# A nanobody against a RelE/ParE family toxin

The target is a RelE/ParE family toxin from a type II toxin-antitoxin system of Paenibacillus, possibly a single domain of the protein. Its binding site is mostly helical, mixing hydrophobic side chains with many acidic ones, and has a short stretch of strand alongside.

Target sequence: MAEIIFYYTVKGNSEVDDFLQLLDDKAVCGDMKAEKHLEDIDYTFQRVEDGMPHSRPLRGGLYELRPGRLRILYFRWQGKLVLLTVFQKSTQ

The binder is a nanobody (VHH) of 124 residues, starting from this sequence: EVQLVESGGGVVQPGRSLRLSCAASGFFIRFTFMHWVRQAPGKGLEWIGNIRAGSTTDYNPSLKSLVTISRDDSTNTLYLQMNSLRAEDTAIYYCARSSKKNPDDYEGYNMDSWGKGTLVTVSS

The two are predicted to dock like this:
């Protein structure tokens, strides 16, 4: 089963971790769009951890998770998924 | 509504182990910092440690060898495993959630929700 971890800079910053914190802050305050994003991410993470990933390979050893309209880029390291960045997919 | 409910406290003999639970609702524990904190009789709050998905678990150095924090994201439950319990481990044990602090600041975590606590008494 795959383990998910965040990429942290030497200063201890993680773009994905920061984004998840922002979504949680909004969802607790009643933002239903943020809550839906968290539900999609939670579902996607559980599938990955259960060994059924929803991912698409990119070039250069990068992969993409696709929780709803969000995209999370990662690379693999020592059997772990190292999450680098997150963005919302444009409508194409 | 955010809610935290601790359970698993009680009377235990010295040298034994005990696992506490914290049932969370109204948010996903996977996406927050979750903490264990205790308060011995007549003492202030003592931070035990925290856990967040995607990062390492962090512990109070004085307690690190005695405790393990874990979580089950599918049941939204936080756990504290305590081993080799001593009389000084008698306390009310609380779980709490917080937002991420800025790692470049000197400020600690902002604990925005607390459980009511569960009493652990270590006595022969």
């Amino acid at each position: 089963m795959a383990e998910i971890i965040f990429y942290y800079t030497v200063k201890g910053n993680s773009e994905v971790d920061d984004f998840l914190q922002l979504l949680d802050d909004k969802a607790v305050c009643g933002d239903m769009k943020a809550e839906k994003h968290l539900e999609d991410i939670d579902y996607t993470f559980q599938r990955v951890e259960d060994g059924m990933p929803h991912s698409r390979p990119l070039r250069g050893g990068l992969y993409e998770l696709r929780p709803g309209r969000l995209r999370i880029l990662y690379f693999r390291w020592q059997g772990k998924l190292v999450l680098l960045t997150v963005f919302q997919k444009s409508t194409q | 509504e955010v809610q935290l409910v601790e359970s698993g406290g009680g009377v235990v003999q010295p040298g034994r182990s005990l696992r506490l639970s914290c049932a969370a609702s109204g948010f996903f524990i996977r996406f927050t910092f979750m903490h264990w904190v205790r308060q011995a009789p007549g003492k202030g709050l003592e931070w035990i440690g925290n856990i967040r998905a995607g990062s390492t678990t962090d512990y109070n150095p004085s307690l690190k060898s005695l405790v393990t924090i874990s979580r089950d994201d599918s049941t939204n439950t936080l756990y504290l495993q305590m081993n080799s319990l001593r009389a000084e481990d008698t306390a009310i044990y609380y779980c709490a959630r917080s937002s991420k602090k800025n790692p470049d600041d000197y400020e600690g975590y902002n604990m925005d929700s607390w459980g009511k606590g569960t009493l652990v008494t270590v006595s022969s």

All structures and changes in binding described here are predictions, not measurements. Numbering runs sequentially along each chain and follows no antibody scheme. Each variant is made from, and compared with, the parent sequence, meaning the best design so far.

## The target's helices and their acidic side chains

The first substitution is F28S, in the binder's CDR1, where F28 lies against target L38, E39 and D42. Set against the parent sequence, the variant is predicted to bind more weakly. It cannot be placed reliably on the target, so its contacts are unknown. Serine is probably too small to cover the leucine and the carbon stems of the acids as a phenyl ring does.

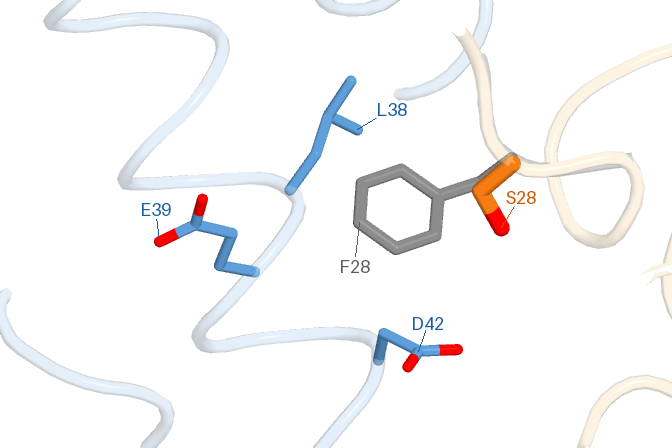
F28S overlaid on the parent's pose near target L38, E39 and D42, with the old side chain gray, the new one orange and target residues blue. Each close-up shows one of several predicted models, with close polar atoms joined by dashes; the text goes by what most predictions agree on, which may be fewer bonds.

K100N alters a CDR3 lysine that forms salt bridges with target D17 and D18, and meets target Q21 through packing and a backbone hydrogen bond. The computed consequence is that binding worsens. No dependable complex emerges, but a shorter, neutral asparagine would presumably forfeit the salt bridges.

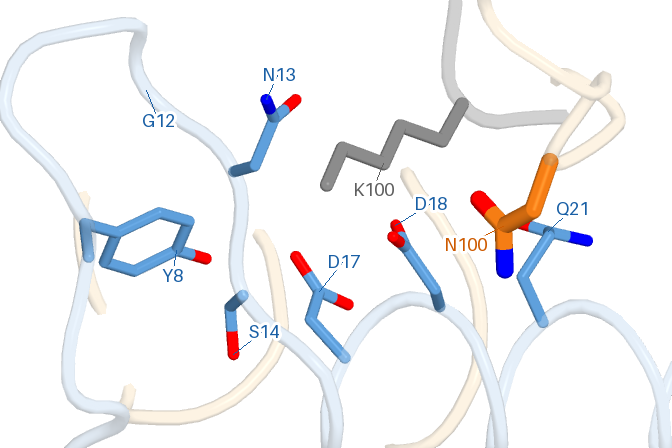
K100N overlaid on the parent's pose, with target residues including D17, D18 and Q21.

F31L changes a CDR1 ring that sits among target L20, L38, I41, D42 and F45. Built from the parent sequence, this variant is modelled as the weaker binder, and its placement is uncertain. Leucine is also hydrophobic, which suggests that this patch asks for size and shape as well.

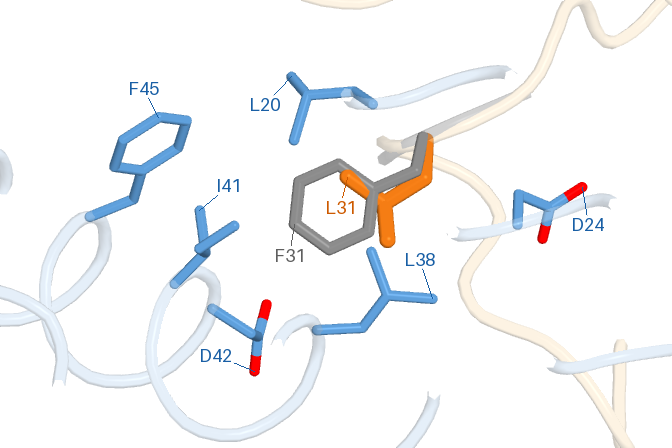
F31L overlaid on the parent's pose, among target L20, D24, L38, I41, D42 and F45.

## The strand and the neighboring helical face

G54R puts arginine into CDR2, at a glycine that only brushes target I4, I5, F6 and Y8. Carrying it, the nanobody is expected to bind more weakly than the parent sequence. The modelling settles on no clear arrangement. A long, charged side chain may be hard to accommodate beside this hydrophobic strand.

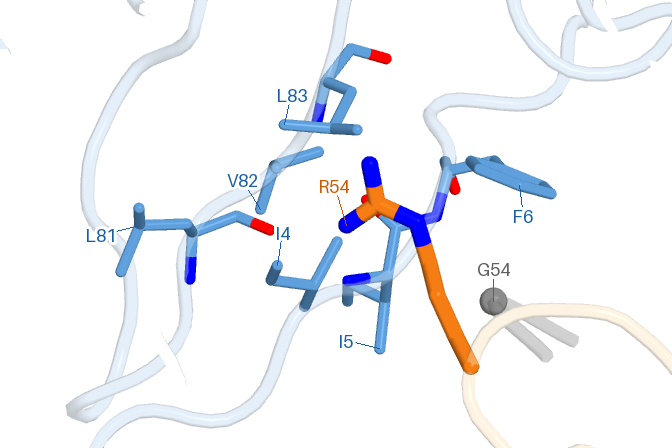
G54R overlaid on the parent's pose, near target I4, I5, F6, L81, V82 and L83.

F31R places a positive charge where the binder's ring meets target L20, L38, I41, D42 and F45. All told, the variant binds more weakly in the prediction, with no trustworthy geometry. Arginine could in principle pair with target D42, but the rest of the patch is nonpolar and probably a poor home for a charge.

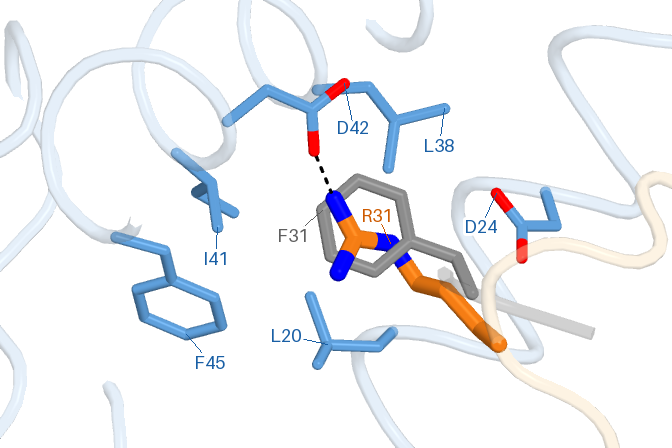
F31R with target L20, D24, L38, I41, D42 and F45.

F28K likewise exchanges a binder ring for a positive side chain, this time beside target L38, E39 and D42. Compared with the parent sequence, predicted binding is weaker. The lysine's contacts cannot be assigned, but the nearby acids apparently do not repay the loss of the ring.

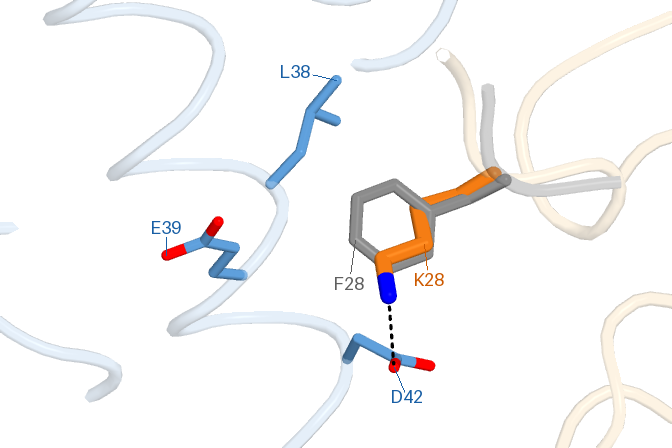
F28K with target L38, E39 and D42.

G54R/R97Q combines arginine at the glycine that skims target I4, I5, F6 and Y8 with replacement of CDR3's R97, the salt-bridge partner of target D24. The effect of the pair is that modelled binding worsens, and the pose is unresolved. Losing the salt bridge may hurt, but G54R is unfavorable alone, so the part played by R97Q is unknown.

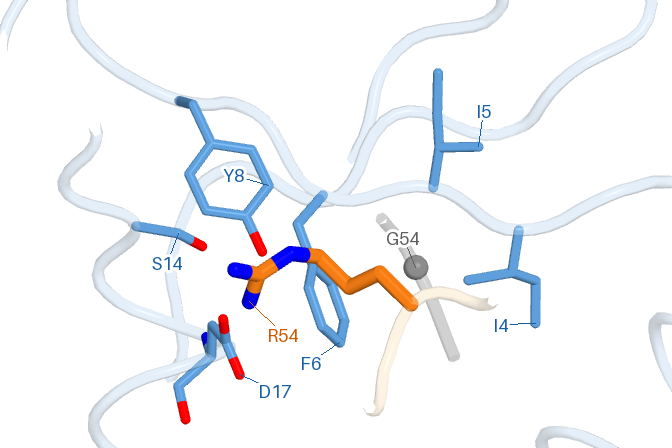
G54R from the double variant, overlaid on the parent's pose near target I4, I5, F6, Y8, S14 and D17.

P103T replaces a CDR3 proline resting against target G12. Toward the target, this variant is predicted to be neither stronger nor weaker. The threonine makes no lasting contact, which suggests that the proline's contact contributes little. The starting design remains the parent sequence.

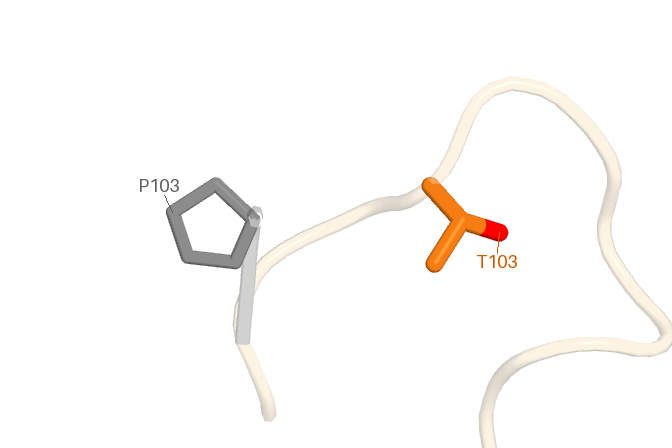
P103T with the old binder overlaid on the new pose and no target residue close enough to draw.

A53I enlarges a CDR2 alanine that just reaches target F6. With this substitution, the nanobody is expected to be a far stronger binder than the parent sequence. The isoleucine nestles against target I4 and F6 on the strand and F45 on a helix. Its branched hydrocarbon probably fills nonpolar space that alanine leaves open. A53I is carried forward into the parent sequence.

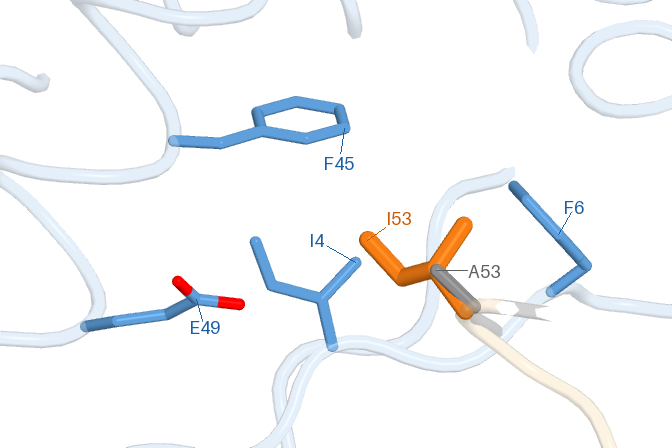
A53I with target I4, F6, F45 and E49.

## CDR1 and the loops beside it

F28S/T32S changes the binder's ring over target L38, E39 and D42, along with a CDR1 threonine that grazes target D24. Overall, the variant is computed to bind far more weakly than the new parent sequence. No reliable contacts can be read. Loss of the ring is a plausible cause, given F28S alone, although this pair does not separate the effects.

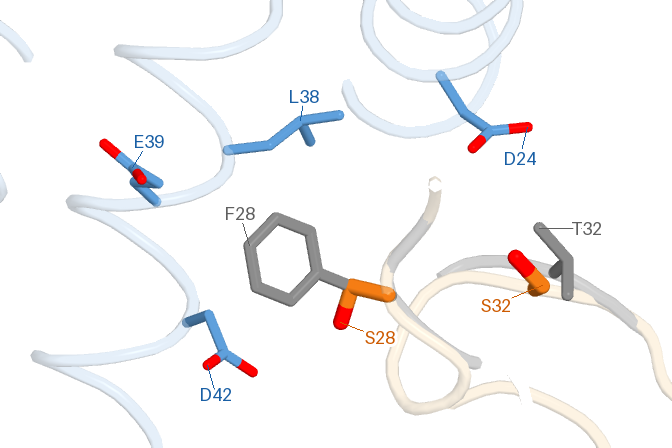
F28S/T32S overlaid on the parent's pose, with target D24, L38, E39 and D42.

F31Y/K101Y adds a hydroxyl to the ring among target L20, L38, I41, D42 and F45, and replaces a CDR3 lysine in faint contact with target Q21. Against the parent sequence, predicted binding is far weaker, and the complex is poorly defined. Burying a hydroxyl among nonpolar groups can be costly, but either tyrosine could be responsible.

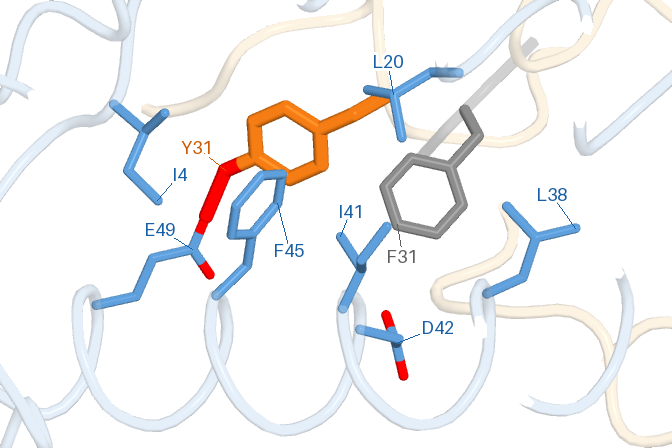
F31Y from the double variant, with target I4, L20, L38, I41, D42, F45 and E49.

F28S/S55G takes the ring away from target L38, E39 and D42 and trims a CDR2 serine that lightly meets target Y8. The predicted result is that binding worsens greatly. With no convincing placement to inspect, the missing ring is again the likely explanation, and S55G cannot be judged separately.

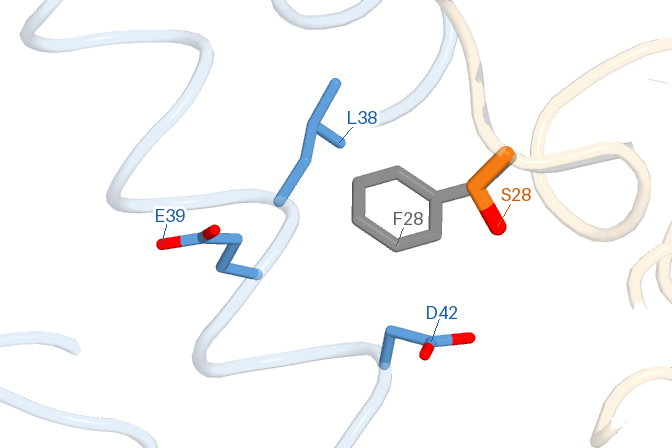
F28S from the double variant, overlaid on the parent's pose near target L38, E39 and D42.

F27S/F28N replaces adjacent CDR1 rings: F27, in marginal contact with target D24 and V28, and F28, covering target L38, E39 and D42. Derived from the parent sequence, the variant is modelled as much the weaker binder. Binder S27 keeps the same marginal contacts, whereas N28 retains only a glancing touch on target D42. This points toward lost packing at position 28, though F27 might also support the loop's shape.

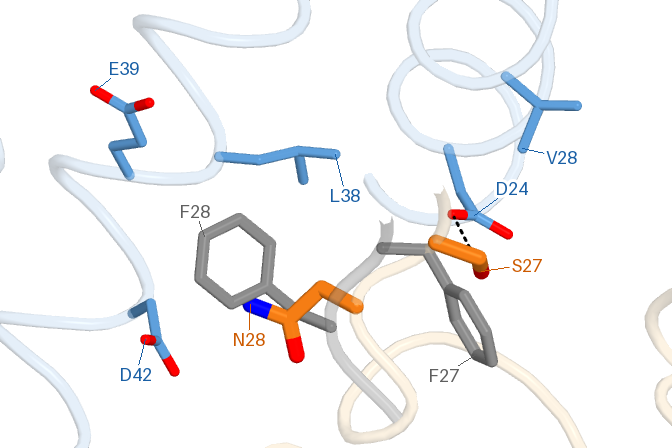
F27S/F28N with target D24, V28, L38, E39 and D42.

T32S/D112Q alters the CDR1 threonine that grazes target D24 and a CDR3 aspartate with no persistent target contact. Carrying both, the nanobody is predicted to bind more strongly than the parent sequence. Binder S32 now hydrogen-bonds to target D24, and binder F31 also comes to rest against that aspartate. Q112 finds no steady partner on the target.

Dropping threonine's methyl group may let CDR1 settle closer, and removing a negative charge may ease repulsion from the acidic site. Neither substitution is tested alone, so the credit belongs to the pair. Both join A53I in the parent sequence.

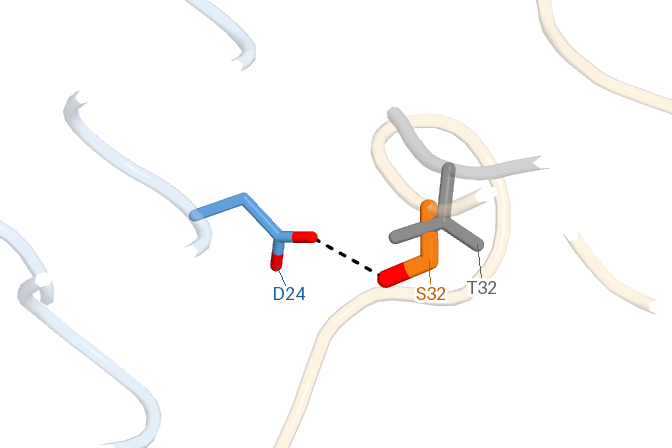
T32S from the double variant, with target D24.

## From the strand edge across the helices

G54L adds a hydrophobic side chain to the CDR2 glycine, which now lightly touches target I4, I5 and F6. On balance, the variant is computed to bind more weakly. The leucine does press against those strand residues, and binder F33 gains contact with target Q21, but binder I53 loses target F45. The added bulk may shift the loop, trading a valuable contact for less useful ones.

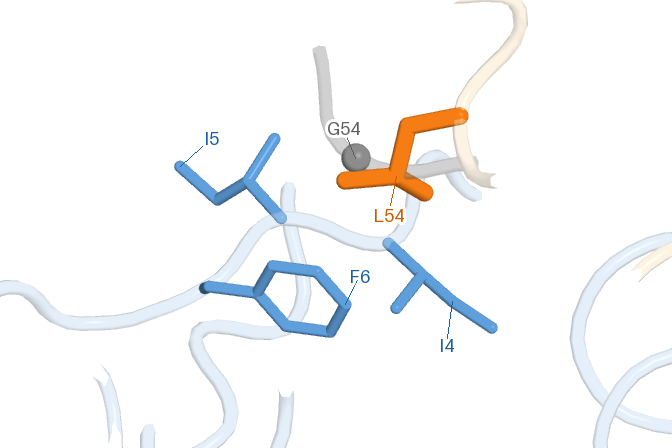
G54L with target I4, I5 and F6.

F31I puts a branched aliphatic side chain in place of the CDR1 ring, now surrounded by target L20, D24, L38, I41, D42 and F45. Relative to the parent sequence, the variant is predicted to bind far more weakly. Its position on the target is undetermined. Like leucine, isoleucine probably cannot reproduce the reach and flat face of phenylalanine.

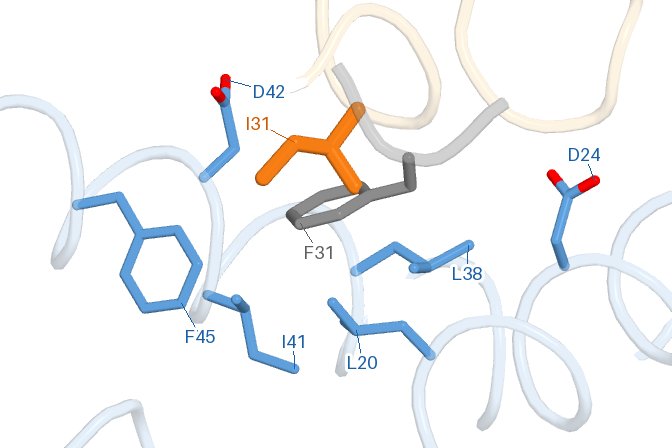
F31I with target L20, D24, L38, I41, D42 and F45.

F28N/S99Y replaces the binder's ring over target L38, E39 and D42, together with a CDR3 serine that hydrogen-bonds to target D25. The consequence in the model is that binding worsens sharply, leaving no credible pose. Both the packing and the hydrogen bond may be lost, and their shares cannot be separated. The parent sequence stays as it is.

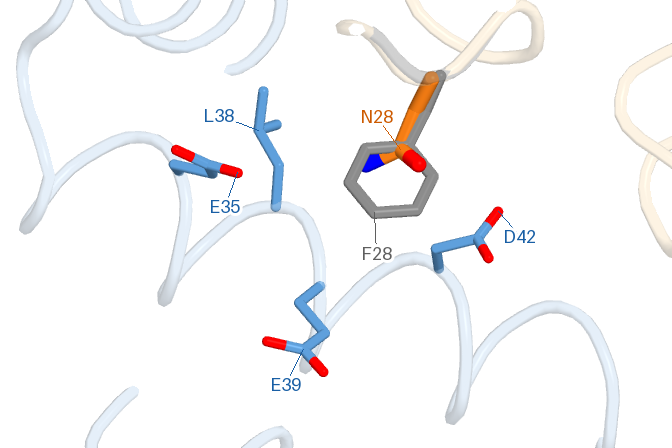
F28N from the double variant, overlaid on the parent's pose near target E35, L38, E39 and D42.

## The interface as a whole

The best design overall is A53I/T32S/D112Q. It is predicted to bind far better than the starting design, and its interface is modelled with moderate confidence.

Final sequence: EVQLVESGGGVVQPGRSLRLSCAASGFFIRFSFMHWVRQAPGKGLEWIGNIRIGSTTDYNPSLKSLVTISRDDSTNTLYLQMNSLRAEDTAIYYCARSSKKNPDDYEGYNMQSWGKGTLVTVSS

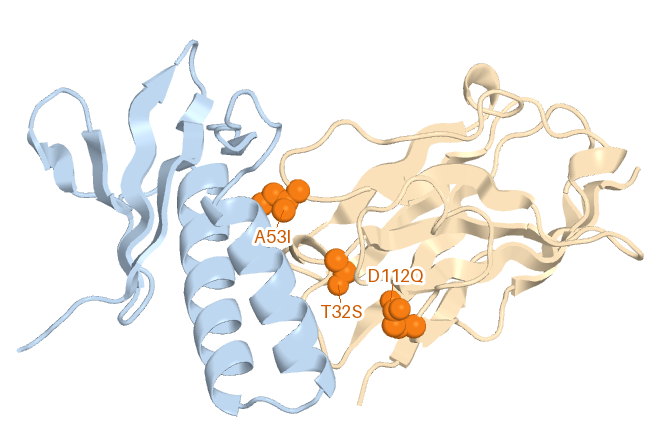
The whole final complex, with the target pale blue, the binder pale orange and the side chains changed by A53I/T32S/D112Q as orange spheres.

The predictions favor a binder that covers the target's nonpolar surface with well-fitted side chains. Phenylalanine at binder position 28 lies over target L38, E39 and D42, and phenylalanine at 31 occupies the patch around target L20, L38, I41 and F45. Isoleucine at 53 gives the clearest predicted gain, and target F45 is the packing partner it retains in the final model.

Around this center, the favored design answers the target's acids with positive charges and small hydroxyl groups. Binder R30 pairs with target D42 and E49, binder R52 with target D17, and binder R97 with target D24, although no variant isolates their contributions. Binder S32 and S99 hydrogen-bond to target D24 and D25 respectively, with S32 favored in company with a neutral glutamine at 112. Lysine is preferred to asparagine at binder position 100 in the starting design, though its salt bridges do not appear in the final model.

The predictions argue against serine or lysine at binder position 28, and against leucine, isoleucine or arginine at 31. Asparagine at 28 and tyrosine at 31 also fare poorly, but are seen only in paired substitutions. At binder position 54 the predictions favor keeping glycine over either arginine or leucine, even though leucine makes closer contact with the strand.